# Swapping residues in an antibody against a bacterial thiamine-phosphate synthase

The target is a bacterial secondary thiamine-phosphate synthase enzyme, or possibly one domain of it: MKSILSRQGIETARDSEVIDITDVVKSVVAESGVQDGVVYVTTMHTTTGIMVNEGLTDVEDDILSMLERVSPEIGDYRHQRFLPSDGQMAVNSISHQRSHLTGIQVVFPIVNGSMVMGGRQTIYFAEFDGPLYREYVVHILGV

The starting binder is an antibody Fv, with heavy and light variable domains: VH: EVQLQESGPSLVKPSQTLSLTCSVTGDSVTSSRWSWIRKFPGNKLEYMGYIRGKDKTFYHPSLKSRISITRDTSKNQYYLQLNSVTTEDTATYYCARGFNDYWGQGTSVTVSS VL: DIVLTQSPATLSVTPGDSVSLSCRASQSVDHLLHWYQQKSHESPRLLIKYASERMSGIPSRFSGSGSGTDFTLSINSVETEDFGMYFCQQSYTDPYTFGGGTKLEIK

Predicted complex (target, then binder):
């Protein structure tokens, strides 16, 4: 049983965006040499997320719009008023909420050295408080 | 191609306010991160601060009482304002985008009586 | 503030020589260290980001290595256009800081 952990850095360009990391994840799996196992893709930040959806710009925009409606920019948030971080005041409560709704991890099987994915599945790193340098891990368990 | 150009006075008197403009082409100041960096005589560089996202700012702690970084989306420009300058603020001032992958040409500012 | 100490302050070489420039951090900056070149009368140019990632358009004779507190910029077979100032910069913690620079000059 191998346990291979790869740290991945990513520069986000917007305050909110989703970035297709599918090819990076596939490359890490291929380079691992694991033939049968599981890959975990996990963000290391509480204001980001990992998600799988269809790799179309319209779907990406609709997901970001939905998150804005559920966790609106303007609201009465405790993190905004009582925990002044990031140099001034805490102004990123919506980013934590969007991270919570999106989730921090996705998982895929590895069979015969390849990830088992549906044809329309794209793996995204989601940024909710950027632009920032971020990290996620690609963790592979198997043989 | 993204281009940045600094503009403003080359001479400012002590105790006055230094005001500089960065004009941006090839990208929008409403996205990304927009920084001010200065180089003192003697080749010392200082990261002064940036503006990003929904007008979130970061300022170097030593400048925090005197510095303001703002932007004007209609002109696609962002600005540095440094209050109460002294001769120690004499430097070449640069604007830069993102993670410092695009820089302006720099503008030399002298603070002198 | 994290202090970055560059050495040597000046490095005199002949074109064709291979050189290494050192940057030492006062505490760990992980791999969040970047290298810039600044030639006379020019703006700084980002050469290497995150210790070892060469920027697009930068010649392969430039390479970066290191992590934690000790970092090296290597130039294999220096060319005449490489003379100028080299700065390291950390983005691990605010405020971001620069090193004092190394001047690479013709012998």
């Amino acid at each position: 049983m191998k346990s291979i952990l790869s740290r991945q850095g990513i520069e986000t360009a917007r305050d909110s965006e989703v970035i297709d990391i599918t090819d990076v994840v596939k490359s890490v799996v291929a380079e691992s040499g694991v033939q049968d196992g599981v890959v975990y893709v996990t963000t290391m930040h509480t204001t980001t997320g990992i998600m799988v959806n269809e790799g179309l710009t319209d779907v990406e925009d609709d997901i970001l719009s939905m998150l804005e409606r559920v966790s609106p920019e303007i609201g009465d948030y405790r993190h905004q008023r009582f925990l002044p971080s990031d140099g001034q005041m805490a102004v990123n409560s919506i980013s934590h909420q969007r991270s919570h709704l999106t989730g921090i991890q996705v998982v895929f099987p590895i069979v015969n050295g390849s990830m088992v994915m549906g044809g329309r599945q794209t793996i995204y790193f989601a940024e909710f408080d950027g632009p920032l340098y971020r990290e996620y891990v690609v963790h592979i368990l198997g043989v | 191609e993204v281009q940045l150009q600094e503009s403003g006075p080359s001479l400012v008197k002590p105790s006055q306010t230094l005001s500089l403009t960065c004009s941006v082409t090839g990208d929008s100041v409403t996205s990304s991160r927009w920084s001010w960096i200065r180089k003192f005589p003697g080749n010392k560089l200082e990261y002064m601060g940036y503006i990003r996202g929904k007008d979130k700012t970061f300022y170097h702690p030593s400048l925090k009482s005197r510095i303001s970084i703002t932007r004007d989306t209609s002109k696609n420009q962002y600005y540095l304002q440094l209050n109460s300058v002294t001769t120690e603020d004499t430097a070449t001032y640069y604007c830069a985008r993102g993670f410092n992958d695009y820089w302006g040409q720099g503008t030399s500012v002298t603070v002198s009586s | 503030d994290i202090v970055l100490t560059q050495s040597p302050a000046t490095l005199s070489v002949t074109p064709g020589d291979s050189v290494s420039l050192s940057c030492r951090a006062s505490q760990s900056v992980d791999h969040l260290l970047h290298w810039y070149q600044q030639k006379s009368h020019e703006s700084p140019r980002l050469l290497i980001k995150y210790a070892s990632e060469r920027m697009s358009g930068i010649p392969s004779r430039f390479s970066g290595s290191g992590s934690g507190t000790d970092f090296t910029l290597s130039i294999n077979s220096v060319e005449t256009e490489d003379f100028g100032m080299y700065f390291c910069q950390q983005s691990y913690t605010d405020p971001y800081t620069f090193g004092g620079g190394t001047k690479l000059e013709i012998k």

The site is a patch of strands and loops on the target, centred on Glu11 and the stretch from Asp129 to Glu135. Its acidic residues, including Asp15 and Glu73, flank the less polar side chains of Pro131, Leu132 and Tyr133. The heavy chain meets the loops around Asp15 and Asp129, while the light chain faces Glu11 and Tyr133.

Numbering runs sequentially along each chain, without an antibody numbering scheme. Each mutant is built on the best design so far, the incumbent, and compared with it. Every structure and binding outcome here is a prediction, with no experiment behind it.

## Heavy-chain K54R with light-chain D30P and Y50W

What happens when heavy-chain K54R joins light-chain D30P and Y50W? The trio is predicted to weaken binding sharply. In the incumbent, heavy-chain Lys54 in CDR-H2 forms salt bridges with the target's Asp15 and Glu73. Light-chain Asp30 sits near the like-charged target Glu135, and light-chain Tyr50 hydrogen-bonds to Glu11 and rests against Tyr133.

The mutant has no reliable pose, so its new contacts are unknown. Arginine keeps the charge, proline restricts the backbone and tryptophan adds bulk, but none can be singled out. The starting design stays.

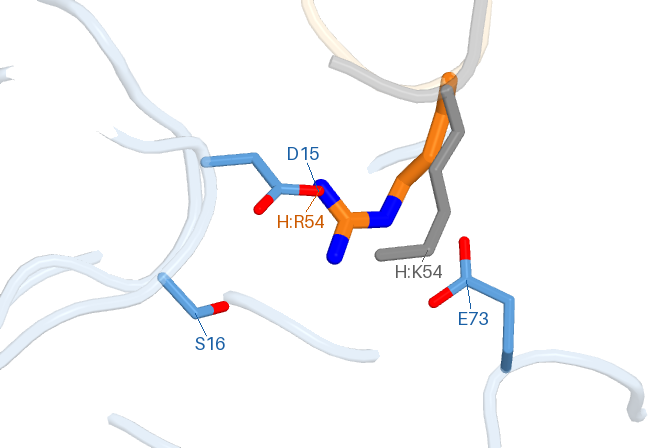
Heavy-chain K54R is laid onto the starting pose near target Asp15, Ser16 and Glu73, with the old side chain gray, the new one orange and target residues blue. Only one of the repeated predictions is pictured each time, with dashes for its possible hydrogen bonds; the text goes by what most predictions agree on, which may be fewer bonds.

## Heavy-chain K54E and F99D

How do two acids fare, through heavy-chain K54E and F99D? This mutant is a far poorer predicted binder, with no convincing placement on the target. Glu54 puts a negative charge where lysine pairs with two target acids. Asp99 replaces a CDR-H3 ring that lies against the target's Glu11 and Leu132. Repulsion and lost packing are both plausible causes, and neither swap is kept.

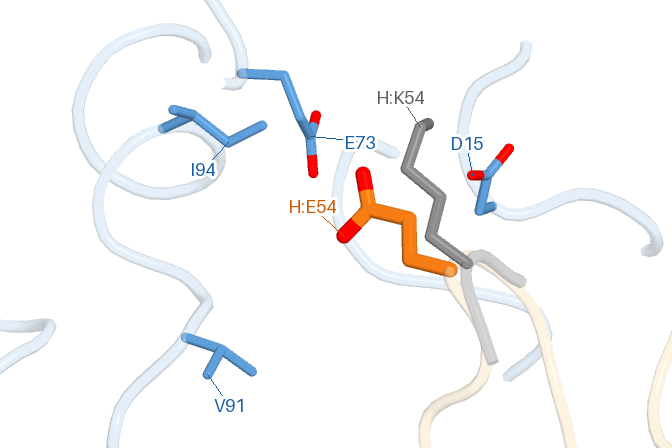
Heavy-chain K54E is laid onto the starting pose beside target Asp15, Glu73, Val91 and Ile94.

## Light-chain H31D

What does light-chain H31D do on its own? Predicted binding weakens greatly, and the model cannot settle on a complex. His31, in CDR-L1, both hydrogen-bonds to the target's Tyr133 and leans on it. Aspartate lacks the ring and brings a negative charge into the neighbourhood of Glu135, either of which could account for the loss. Histidine stays.

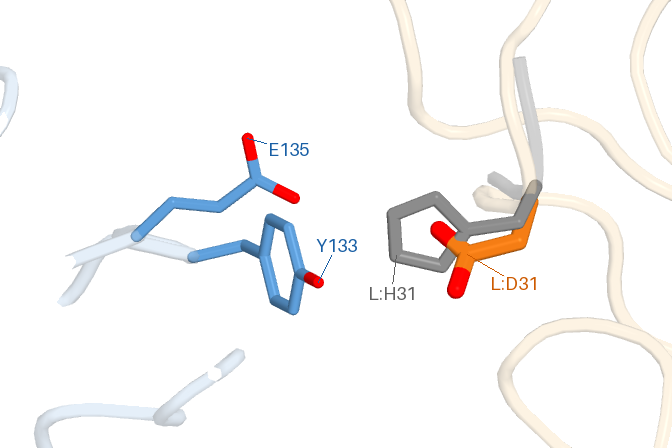
Light-chain H31D is laid onto the starting pose with target Tyr133 and Glu135.

## Heavy-chain R33L and R52D with light-chain D30E

Where do heavy-chain R33L and R52D lead, together with light-chain D30E? They give a much poorer predicted binder whose pose is uncertain. Heavy-chain Arg33 only grazes the target's Pro131, but Arg52 is deeply involved. It forms a salt bridge with Asp129, hydrogen-bonds to the backbone of Asp129 and Gly130, and presses on Pro131.

An aspartate cannot donate those hydrogen bonds and should repel Asp129, while light-chain Glu30 keeps an acid near Glu135. R52D is the likeliest culprit, though it is not tested alone. All three are dropped.

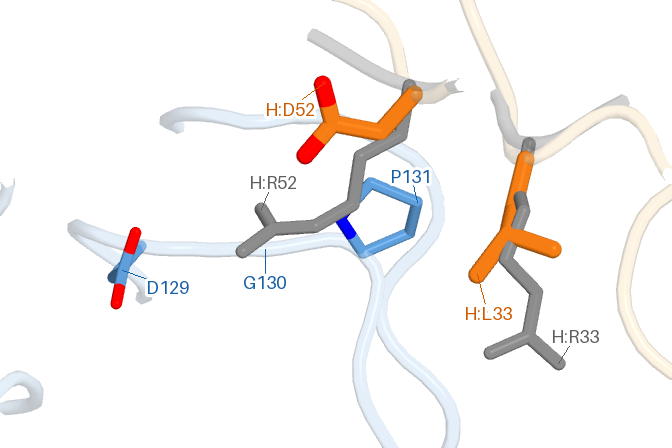
Heavy-chain R52D and R33L are laid onto the starting pose next to target Asp129, Gly130 and Pro131.

## Light-chain L32S

What about a single swap in CDR-L1, light-chain L32S? It is predicted to weaken binding severely, leaving no trustworthy pose. Leu32 lies against the target's Tyr133, and small, polar serine offers that ring much less surface. Hydrophobic bulk seems to matter here, so leucine remains.

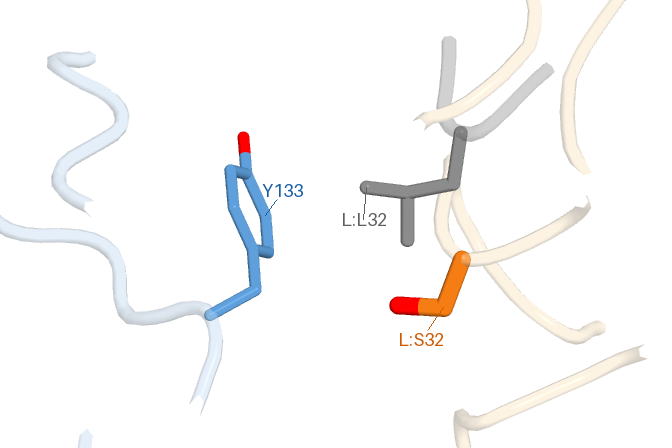
Light-chain L32S is shown with target Tyr133.

## Heavy-chain G53P and F58L

How does CDR-H2 respond to heavy-chain G53P and F58L? The pair is predicted to strengthen binding. Gly53 hardly reaches the target's Asp15, whereas Pro53 nestles against both Asp15 and Pro131. Phe58 has no lasting target contact, and Leu58 merely brushes Gln88.

The contacts point toward proline, which adds a compact ring and may stiffen the loop, but the swaps are not separated. Both pass into the new incumbent.

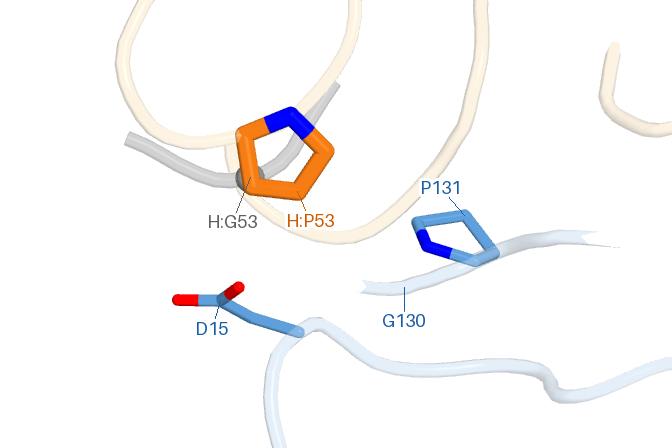
Heavy-chain G53P is shown with target Asp15, Gly130 and Pro131.

## Heavy-chain R33M with light-chain Y50W and Y92R

What comes of combining heavy-chain R33M with light-chain Y50W and Y92R? The result is a better predicted binder. In CDR-H1, Met33 settles onto the target's Pro131 and Leu132, a nonpolar pair that arginine only skims. In CDR-L2, Trp50 keeps tyrosine's hydrogen bond to Glu11 and its packing on Glu11 and Tyr133, then extends over Gly9, Ile10 and Glu135. Light-chain position 92 has no persistent target contact before or after.

The neighbours shift too. Light-chain His31 loses its hydrogen bond to Tyr133 but meets Arg7, Leu32 reaches Glu135, and His34 meets Tyr133. Heavy-chain Lys54 stops packing against Asp15. Broader packing probably explains the gain, and all three swaps carry forward.

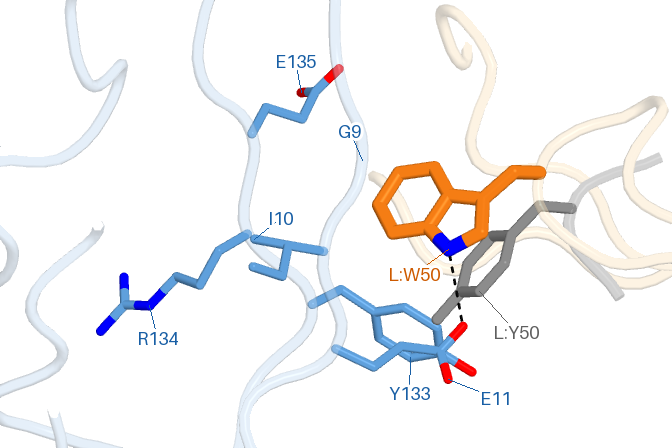
Light-chain Y50W is shown among target Gly9, Ile10, Glu11, Tyr133, Arg134 and Glu135.

## Heavy-chain P53W and light-chain H34L

What follows from heavy-chain P53W plus light-chain H34L? Binding is predicted to weaken drastically, and no dependable complex emerges. Tryptophan may be too large for the spot proline occupies against the target's Asp15 and Pro131. Leucine, meanwhile, replaces a histidine ring that touches Tyr133. Either could be responsible, and the incumbent stands.

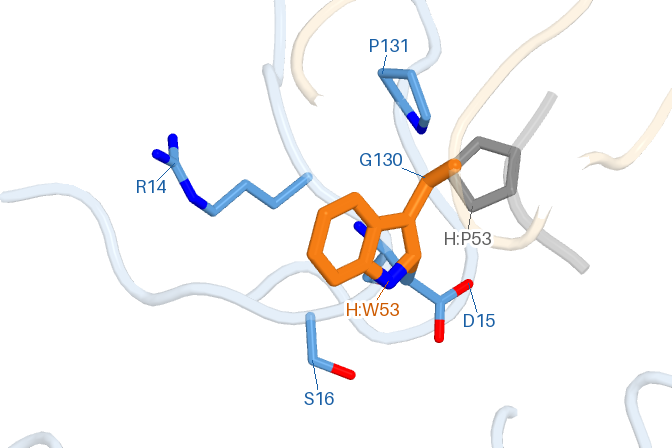
Heavy-chain P53W is shown near target Arg14, Asp15, Ser16, Gly130 and Pro131.

## Heavy-chain S32D and K54Q with light-chain H34R

How do heavy-chain S32D and K54Q perform alongside light-chain H34R? They make a far poorer predicted binder, without a clear pose. Asp32 adds charge where serine just brushes the target's Pro131. Neutral Gln54 cannot keep lysine's salt bridge to Glu73, and Arg34 puts a long, charged chain where histidine meets Tyr133. The blame cannot be divided, and none is retained.

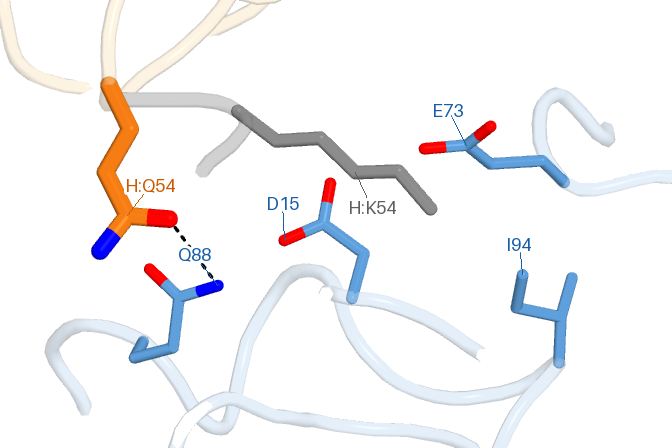
Heavy-chain K54Q is shown with target Asp15, Glu73, Gln88 and Ile94.

## Heavy-chain K54M and F99N

What is the effect of heavy-chain K54M and F99N? Predicted binding falls steeply, and the mutant cannot be placed with confidence. Methionine approximates lysine's shape but has no charge to pair with the target's Glu73. Phe99 by now touches Glu11, Thr12, Pro131, Leu132 and Tyr133, a spread that small, polar asparagine is unlikely to cover. Both original residues stay.

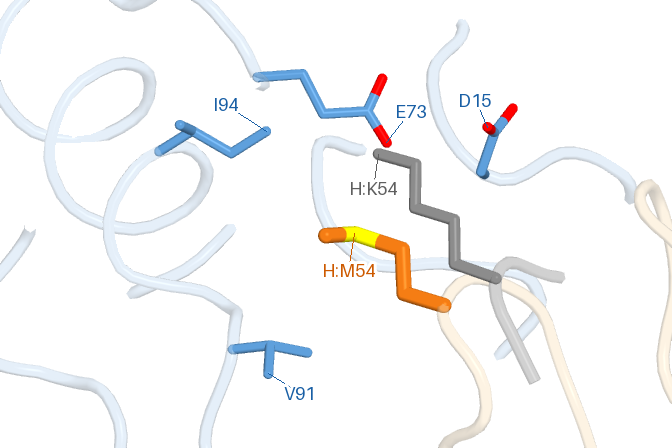
Heavy-chain K54M is shown with target Asp15, Glu73, Val91 and Ile94.

## Light-chain D30N

What changes when light-chain D30N turns an acid into an amide? This swap is predicted to strengthen binding. In the incumbent, Asp30 forms a salt bridge with the target's Arg7 but also sits close to the negative Glu135.

Asn30 gives up the salt bridge, still rests against Arg7, and hydrogen-bonds to Glu135. Turning a repulsion into a hydrogen bond apparently outweighs the lost ion pair. This mutant becomes the incumbent.

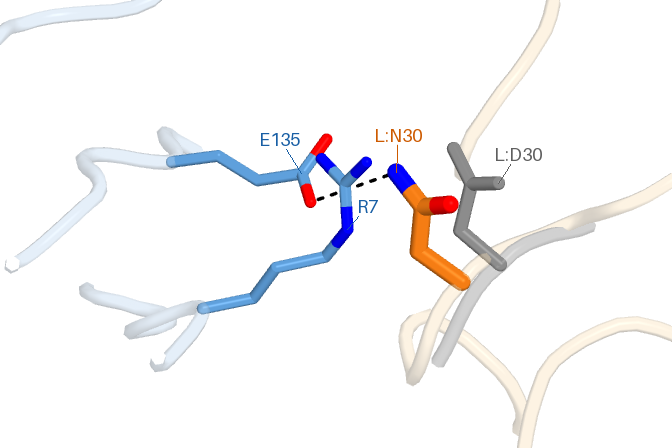
Light-chain D30N is shown with target Arg7 and Glu135.

## Light-chain W50Y

What happens when light-chain W50Y restores the original tyrosine? The reversion is a much poorer predicted binder. Tyr50 still hydrogen-bonds to the target's Glu11 and lies against Glu11 and Tyr133, but it no longer covers Gly9 and Ile10.

Light-chain Leu32 regains Tyr133, yet other contacts slip. Heavy-chain Met33 loses Leu132, heavy-chain Phe99 loses Pro131, and light-chain Asn30 loses Arg7. This single swap isolates the value of tryptophan, whose larger ring seems to help seat both chains. Trp50 stays.

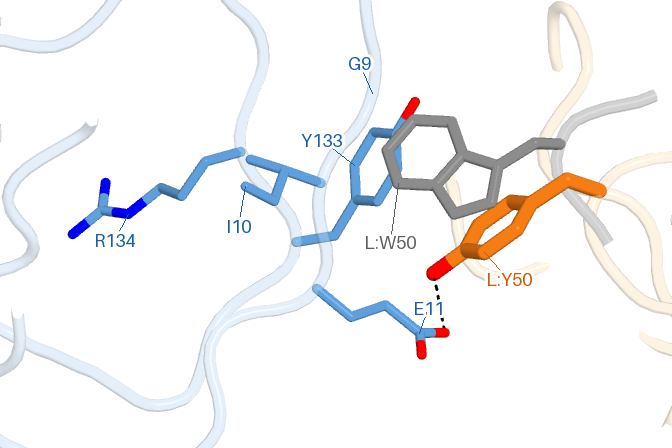
Light-chain W50Y is shown with target Gly9, Ile10, Glu11, Tyr133 and Arg134.

## Heavy-chain S32I and light-chain S91G

How does the Fv take heavy-chain S32I with light-chain S91G? Together they are predicted to weaken binding substantially. Despite its bulk, Ile32 only skims the target's Ala13 and Pro131, little more than serine manages. In CDR-L3, Ser91 sits against Tyr133, which glycine scarcely reaches. Lost packing or a looser loop may contribute, but these modest contact changes do not fully explain so large a drop. The incumbent holds.

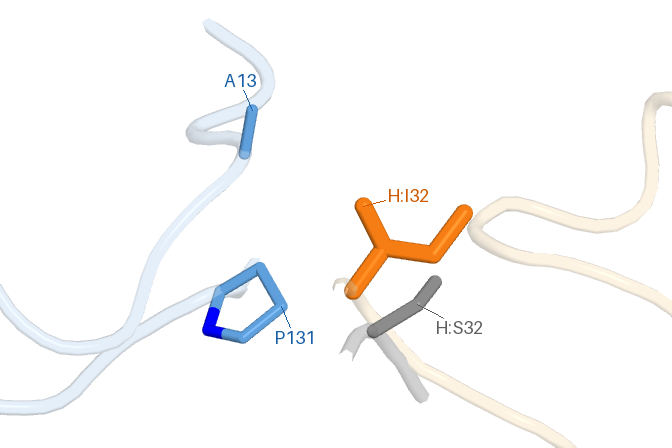
Heavy-chain S32I is shown beside target Ala13 and Pro131.

## Heavy-chain Y50R and light-chain Y96D

What if two tyrosines become charged, through heavy-chain Y50R and light-chain Y96D? Predicted binding is essentially unchanged. Heavy-chain Tyr50 grazes the target's Gln88 and Leu132, and arginine grazes only Leu132. Light-chain Asp96 gives up tyrosine's packing on Tyr133, and heavy-chain Met33 loses Leu132. The contacts do not show why these losses cost so little. With no gain, neither swap is adopted.

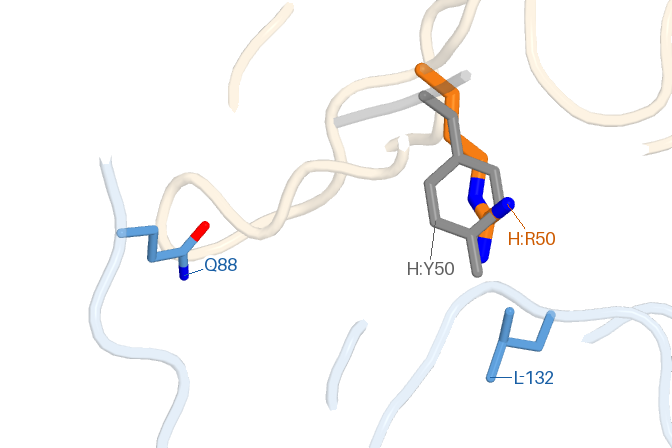
Heavy-chain Y50R is shown with target Gln88 and Leu132.

## The resulting design

The best design overall carries heavy-chain R33M, G53P and F58L with light-chain D30N, Y50W and Y92R. It is a far better predicted binder than the start, and its interface is modelled with confidence.

Its sequences are: VH: EVQLQESGPSLVKPSQTLSLTCSVTGDSVTSSMWSWIRKFPGNKLEYMGYIRPKDKTLYHPSLKSRISITRDTSKNQYYLQLNSVTTEDTATYYCARGFNDYWGQGTSVTVSS VL: DIVLTQSPATLSVTPGDSVSLSCRASQSVNHLLHWYQQKSHESPRLLIKWASERMSGIPSRFSGSGSGTDFTLSINSVETEDFGMYFCQQSRTDPYTFGGGTKLEIK

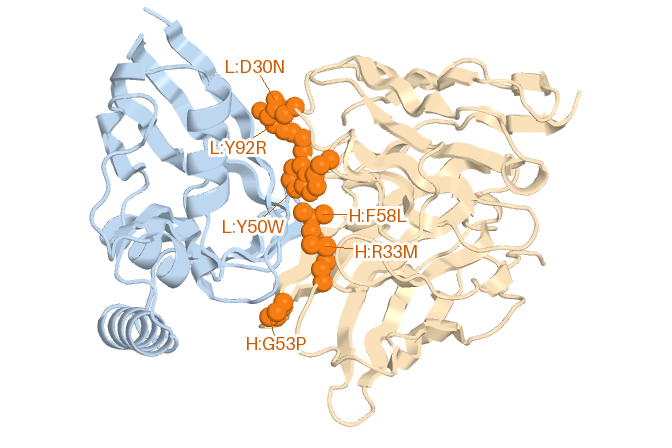
The whole final complex is shown with the target pale blue, the binder pale orange and the side chains that differ from the start as orange spheres.

## What this target wants

The predictions favor broad packing across the target's Gly9 to Thr12 and Pro131 to Tyr133. The clearest case is tryptophan at light-chain 50. Heavy-chain Phe99, Met33 and Pro53 supply further nonpolar surface, although their individual shares are untested. Light-chain His34, Ser91 and Tyr96 surround Tyr133, with Tyr96 apparently the most expendable.

Around the target's acids, the predictions favor positive partners: heavy-chain Arg52 at Asp129, Lys54 at Asp15 and Glu73, Lys56 at Asp15 and Asp129, and light-chain Lys49 at Glu11. Between Arg7 and Glu135, light-chain 30 does better with neutral asparagine than with aspartate.

The clearest things to avoid are aspartate at light-chain 31, serine at light-chain 32 and a return to tyrosine at light-chain 50. Every mutant that replaces heavy-chain Arg52, Lys54 or Phe99 is also a far poorer predicted binder, even with arginine at 54. Those swaps always come with others, so they are grounds for caution rather than verdicts on single residues.